Q: Which surface does this 63-residue minibinder cover? The target is the Activator of Hsp90 ATPase homologue 1/2-like C-terminal domain-containing protein from Georgenia.

Target: MTGYEATVSTDVAALPHTVWTALTTPELAGTYMFGATVESTFEPGGAITFAGTWEGRPYEDHGTILDADEPHLLRYTHLSSRGEPETPENRHTLTFTLEEIPDGTRVTLVQDNNPTAEAAEHSRQNWERVLEALRVTAERLGG

Starting binder: NPNAGKTPKERAEDRYQAELRIVFRKYLIMKKKYRALGRKSPELKKILKALQKKMKKLILLMD

Here is the predicted structure of the unmutated complex.
Amino acid sequence: MTGYEATVSTDVAALPHTVWTALTTPELAGTYMFGATVESTFEPGGAITFAGTWEGRPYEDHGTILDADEPHLLRYTHLSSRGEPETPENRHTLTFTLEEIPDGTRVTLVQDNNPTAEAAEHSRQNWERVLEALRVTAERLGG
Amino acid sequence: NPNAGKTPKERAEDRYQAELRIVFRKYLIMKKKYRALGRKSPELKKILKALQKKMKKLILLMD
């Protein structure tokens, strides 16, 4: 692992199982992935796909579920679909860790393999917005 | 009066929130049944998808 990592955390006033449900229920992804469609069984070895529209053009990104240790750990790969073959250099691993804390759950996300510190910071800012929306979704479900 | 001092928008959101919690509880119950049947029931799969769509709609109405 030779790239830069983006790390972001948020505290959610809901139990780990509730946050896990928000993270792993495909239709709910639209409430925190800014309208993207997510499809997966969330079983290790299974596919995960992300589909949406950017500037009027459809996109579809692909990955593989690496770990799904409910309700504490979700890891998956993500490959942007710009025609690149899957290689270690163009694949990111996303690691969500859900830790029980006195008032709910601490969610930490790490995305690896960013090519520069600036790219990692851009990714961190994007994921920060996602985690804030995930917090709102999870707290509405169970908070 | 639990609605004292609330706007019409806030009262509507309270109703959506209450409905969301009911739908979420139903979702969890049906998901448990679906898993216990080996994830092979087409009928439960449809019910789960409908409940997922309902939860999404309710959340977005409160945004």
């Amino acid at each position: 692992m030779t790239g830069y990592e983006a790390t972001v955390s948020t505290d959610v006033a809901a139990l780990p199982h509730t946050v896990w449900t928000a993270l792993t229920t495909p239709e709910l992804a639209g409430t925190y992935m800014f309208g993207a469609t997510v499809e997966s069984t969330f079983e290790p070895g299974g596919a995960i796909t992300f589909a949406g529209t950017w500037e009027g053009r459809p996109y579809e990104d692909h990955g593989t579920i690496l770990d799904a240790d409910e309700p504490h750990l979700l890891r998956y790969t993500h490959l942007s679909s710009r025609g690149e073959p899957e290689t270690p250099e163009n694949r990111h691993t996303l690691t969500f860790t859900l830790e029980e804390i006195p008032d709910g759950t601490r969610v930490t996300l790490v995305q690896d393999n960013n090519p520069t510190a600036e790219a990692a910071e851009h990714s961190r800012q994007n994921w920060e917005r996602v985690l804030e929306a995930l917090r709102v979704t999870a707290e509405r479900l169970g908070g | 009066n639990p609605n004292a001092g609330k706007t019409p928008k806030e009262r509507a959101e309270d109703r959506y929130q209450a409905e969301l919690r009911i739908v979420f509880r139903k979702y969890l119950i049906m998901k448990k049944k679906y898993r216990a049947l080996g994830r092979k029931s087409p009928e439960l799969k449809k019910i789960l998808k409908a409940l997922q769509k309902k939860m999404k709609k309710l959340i977005l109405l409160m945004d």

A: Two binder helices cover a mostly helical patch, where the target's Leu28 and Leu141 lie among threonines, glutamates and Arg140. All structures and outcomes here are computed predictions, so real binding may differ.

Q: What does tyrosine in place of the binder's Lys53 do?

A: Lys53, on the second helix, rests against target Glu27. Predicted affinity holds steady, so the starting design remains the running best. Tyrosine only grazes Glu27, suggesting this contact matters little.

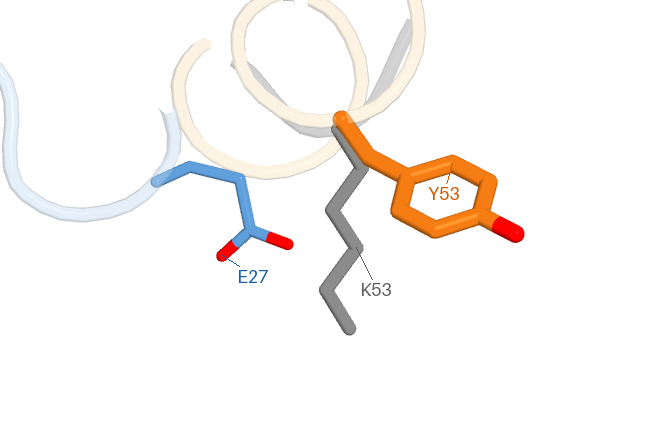
Tyrosine in place of Lys53 near target Glu27, with the old side chain gray, the new one orange and the target's residues blue. Here and below, any dashes link polar atoms that lie close in one sampled model; only those that persist from model to model count as bonds in the text.

Q: And valine in place of Ile59?

A: This second-helix isoleucine touches target Thr31. Predicted affinity is about the same, and isoleucine stays. Valine keeps that contact and its backbone hydrogen-bonds to target Arg140, so a smaller branched side chain seems adequate.

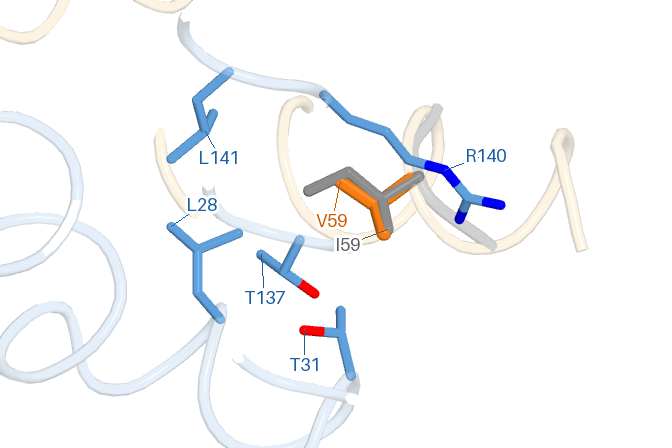
Valine in place of Ile59, near target Leu28, Thr31 and Arg140.

Q: Lys49, on the same helix, forms a salt bridge with target Glu27. What about glutamine there?

A: Predicted affinity hardly moves, and lysine stays. Glutamine hydrogen-bonds to Glu27, which may compensate for the lost bridge.

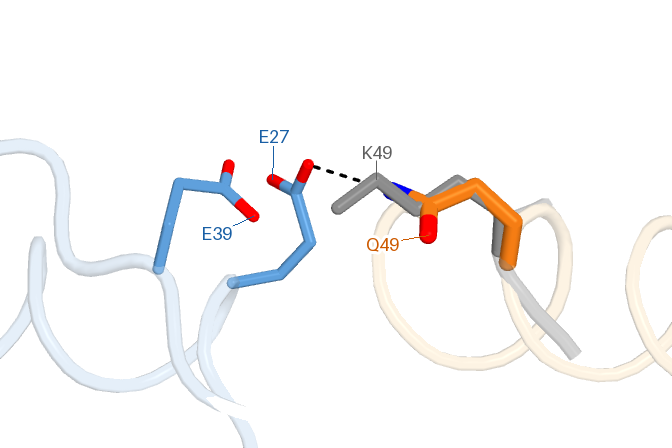
Glutamine in place of Lys49, near target Glu27 and Glu39.

Q: What about tyrosine in place of Leu20?

A: Leu20, on the first helix, lies against target Arg140 and Leu141. Predicted affinity falls sharply, so leucine stays. The mutant has no reliable docked arrangement; perhaps the large, polar-tipped ring does not fit.

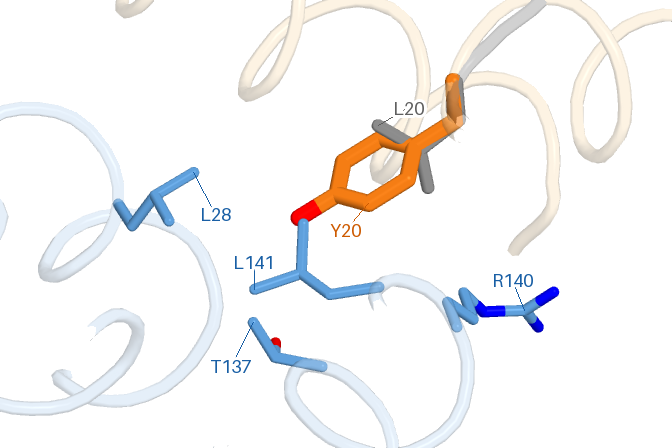
Tyrosine in place of Leu20, overlaid on the earlier pose near target Arg140 and Leu141.

Q: And leucine in place of Lys56?

A: This second-helix lysine leans on target Glu27. Predicted affinity rises, making this mutant the running best. Leucine meets target Leu28 instead, probably a better hydrophobic match. Binder Lys31 gains a salt bridge to target Glu70, although binder Ile59 and Leu60 leave target Thr31.

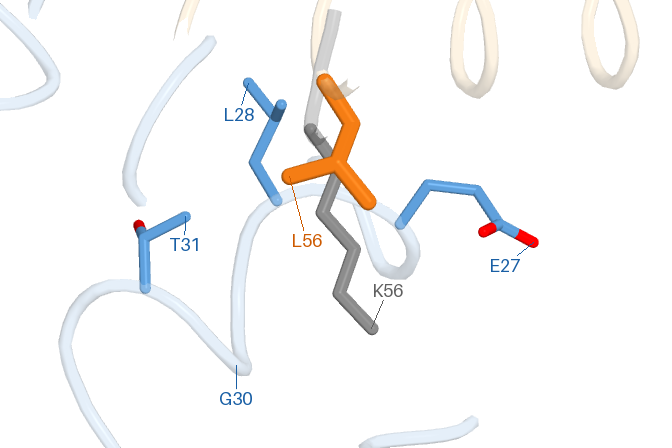
Leucine in place of Lys56, near target Glu27 and Leu28.

Q: How does valine in place of Gln17 fare?

A: From the first helix, Gln17 hydrogen-bonds to the target backbone at Arg140 and Gly143. Predicted affinity falls, and the mutant is set aside. Valine's side chain cannot make those bonds, and binder Leu56 loses target Leu28; either loss could contribute.

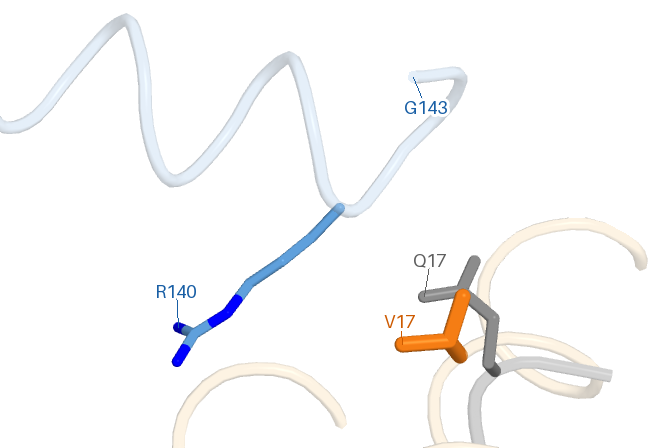
Valine in place of Gln17, near target Arg140 and Gly143.

Q: And alanine in place of Gln52?

A: This second-helix glutamine touches target Thr25 and Glu27, hydrogen-bonding to the latter's backbone. Predicted affinity rises, and alanine joins Leu56 in the running best. It still touches Glu27, while binder Lys49 and Lys53 loosen against that residue. Lost contacts do not explain a gain, but a small side chain may let the helix settle better.

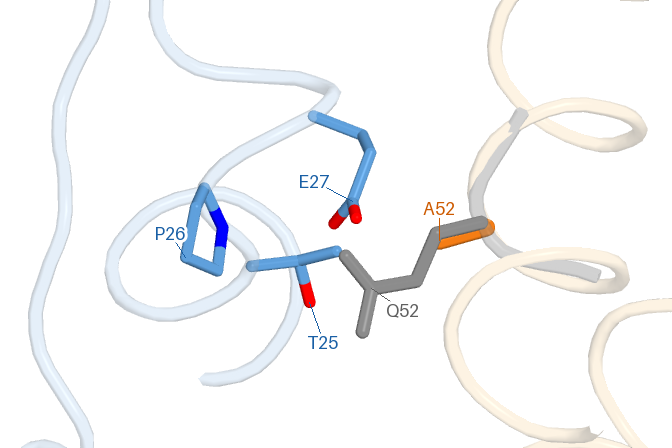
Alanine in place of Gln52, near target Thr25 and Glu27.

Q: What about arginine in place of both binder Leu28 and Met55, with proline in place of Asp63?

A: The leucine skims target His17 and Thr21, the methionine skims target Thr25, Leu28 and Leu141, and the terminal aspartate pairs with target Arg140. Predicted affinity falls steeply, and none is kept. No dependable pose emerges. Burying charge or losing the salt bridge could be responsible, but the mutations cannot be separated.

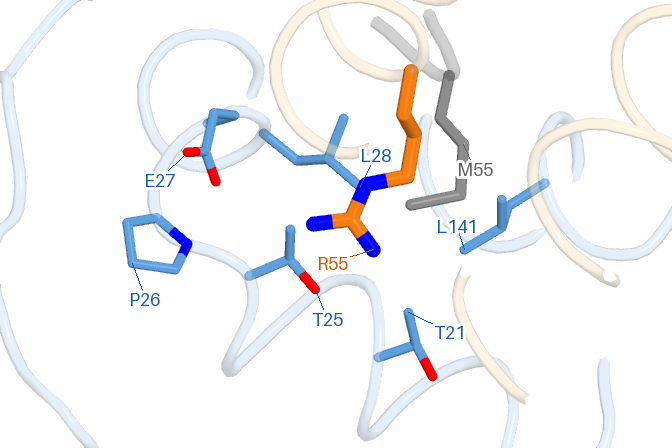
Arginine in place of Met55, overlaid on the earlier pose near target Thr25, Leu28 and Leu141.

Q: And histidine in place of Leu20, with arginine in place of both Lys49 and Lys53?

A: Leu20 contacts target Arg140 and Leu141; Lys49 bridges to target Glu27, which Lys53 brushes. There is a large fall in predicted affinity, so the running best stands. Histidine retains only Leu141, and both arginines scarcely reach Glu27. Given the tyrosine result, position 20 is the likeliest cause, though it is not isolated.

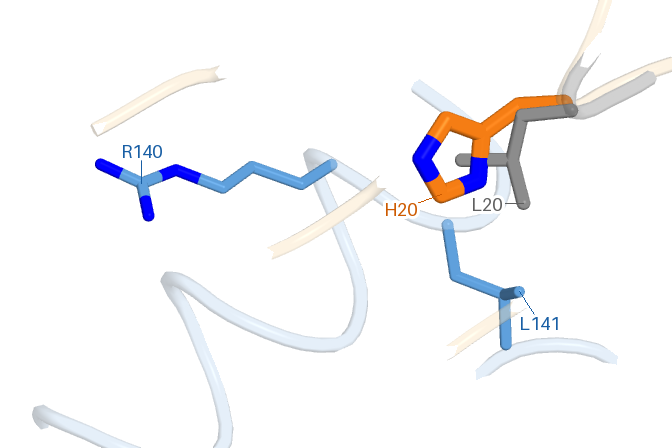
Histidine in place of Leu20, near target Arg140 and Leu141.

Q: What follows from glutamine in place of both Ala52 and Met62, plus lysine in place of Leu56?

A: Ala52 touches target Glu27, Leu56 target Leu28, and Met62, ending the second helix, target Arg140. Predicted affinity falls, and none carries forward. Gln62 preserves methionine's contacts and Gln52 regains its earlier ones, but Lys56 hardly reaches Leu28. Undoing two favorable mutations probably explains the fall.

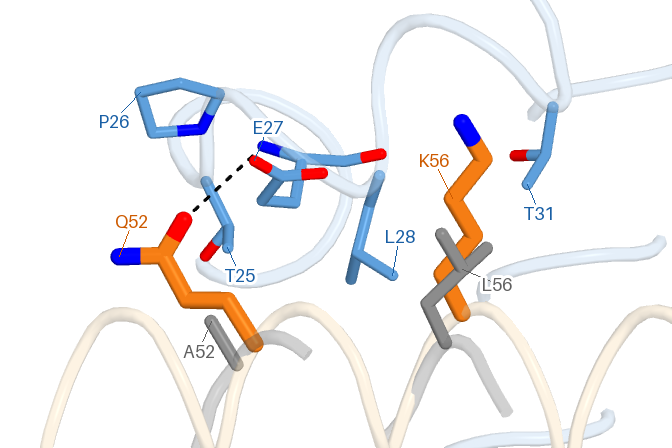
Glutamine in place of Ala52 and lysine in place of Leu56, near target Thr25, Glu27 and Leu28.

Q: And leucine in place of Ala52, beside target Glu27?

A: Predicted affinity falls a long way, so alanine stays. Leucine reaches target Thr25 as well as Glu27, but binder Tyr27 loses its hydrogen bond to Thr25 and its contact with target Thr21. Bulk here seems to disturb the fit, consistent with alanine also beating glutamine.

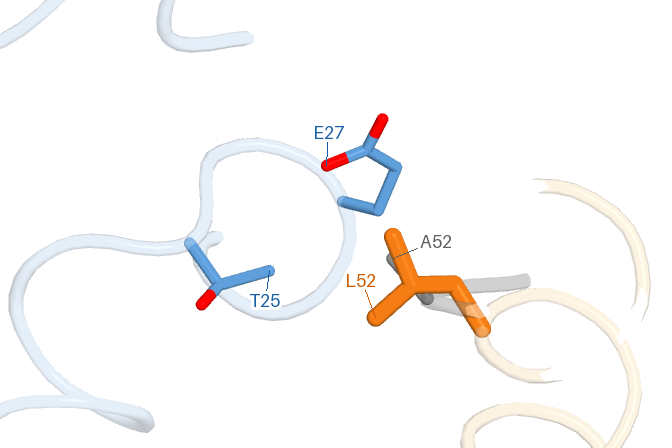
Leucine in place of Ala52, near target Thr25 and Glu27.

Q: What about lysine in place of Arg15?

A: This first-helix arginine has no lasting target contact. Predicted affinity is essentially unchanged, and arginine stays. Lysine makes none either and keeps the charge, which probably explains it.

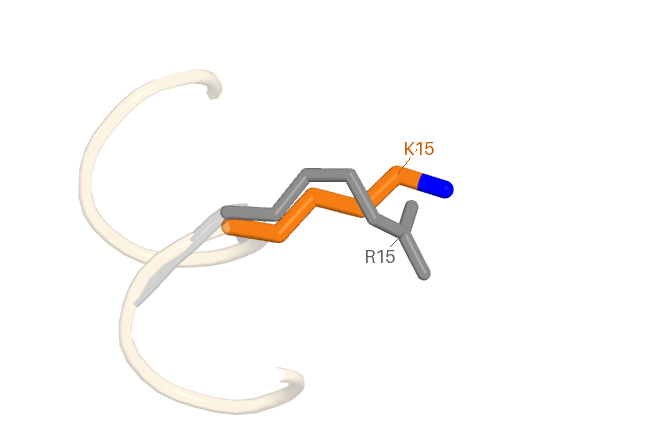
Lysine in place of Arg15, with no target residue close enough to draw.

Q: And arginine in place of Glu13, valine in place of Gln17 and glutamine in place of Met62?

A: Glu13, on the first helix, has no persistent target contact. Gln17 and Met62 hydrogen-bond with target Arg140, and Gln17 also touches target Gly143. Predicted affinity rises, and all three enter the running best. Arg13 and Val17 make no stable contact, while Gln62 bonds to Arg140's backbone. Binder Arg21 now meets target Gly142, and binder Ile59 target Leu28. That repacking may help, but no single mutation earns the credit, and valine alone was unfavorable in an earlier design.

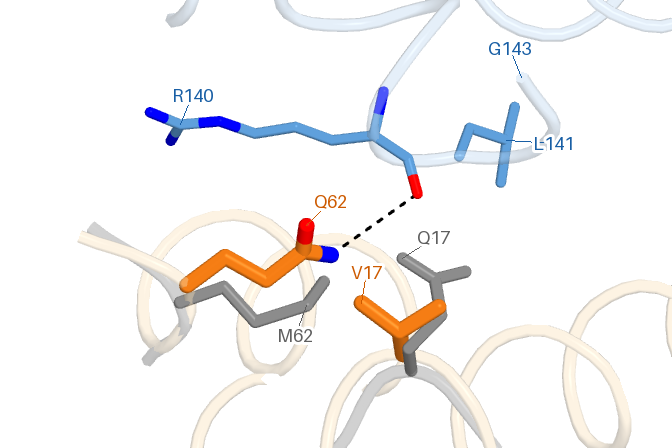
Glutamine in place of Met62 and valine in place of Gln17, near target Arg140, Leu141 and Gly143.

Q: How about arginine in place of Lys53, which only brushes target Glu27?

A: Predicted affinity stays level, and lysine remains. Arginine is similarly peripheral, again suggesting a tolerant position.

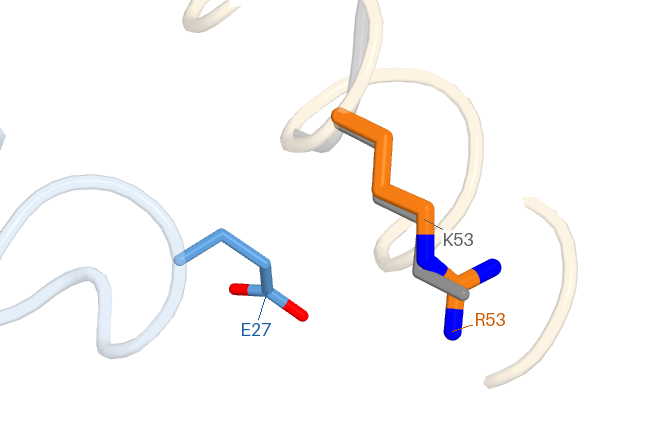
Arginine in place of Lys53, near target Glu27.

Q: And leucine in place of Phe24, glutamate in place of Arg39 and valine in place of Lys49?

A: Phe24, on the first helix, covers target Thr18, Thr21 and Leu141. Arg39, in the loop, forms a salt bridge with target Glu43, and Lys49 now just grazes target Glu27. Predicted affinity falls, so all three are dropped. Leucine retains only Leu141, glutamate puts a like charge near Glu43, and valine remains marginal. Lost packing and repulsion are both plausible causes.

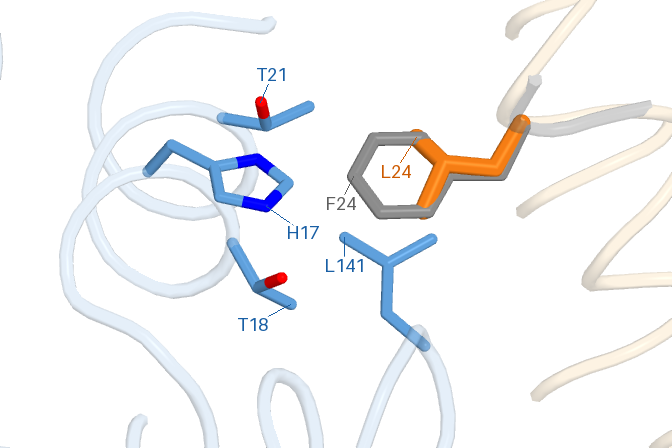
Leucine in place of Phe24, near target Thr18, Thr21 and Leu141.

Q: What about tyrosine in place of Phe24, over those same threonines and leucine?

A: Little changes in predicted affinity, and phenylalanine stays. Tyrosine keeps the packing and hydrogen-bonds to target His17, Thr18 and Thr21. Those bonds may merely repay the cost of stripping water from its hydroxyl.

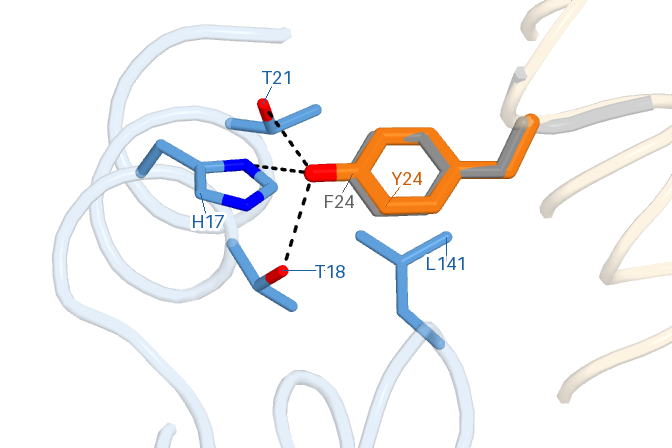
Tyrosine in place of Phe24, near target His17, Thr18, Thr21 and Leu141.

Q: Which design is best overall?

A: The one carrying Arg13, Val17, Ala52, Leu56 and Gln62. Its predicted affinity is far above the start's, and its interface is modelled with confidence.

Final binder: NPNAGKTPKERARDRYVAELRIVFRKYLIMKKKYRALGRKSPELKKILKALAKKMLKLILLQD

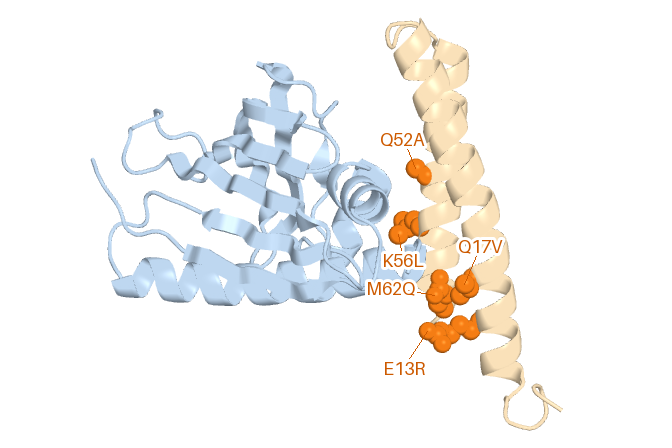
The final complex, with the target pale blue, the binder pale orange and the mutated side chains as orange spheres.

Q: What does this target want from a binder?

A: The predictions favor a hydrophobic center: leucine at binder position 20 against target Leu141, an aromatic ring at 24 over target Thr18 and Thr21, leucine at 56 against target Leu28, a branched hydrophobic residue at 59, and a small alanine at 52.

Around it, the favored design has Tyr27 hydrogen-bonding to target Thr25, Arg21 holding the target's C-terminal backbone, and Gln62 and Asp63 engaging target Arg140. Binder Lys31 and Arg35 pair with target Glu70, and binder Arg39 with target Glu43. Binder positions 15, 49 and 53 appear more forgiving. The predictions argue against polar rings at 20 and bulk at 52, and, less certainly because the mutations came in groups, against arginine at 28 or 55, negative charge at 39 and proline at 63.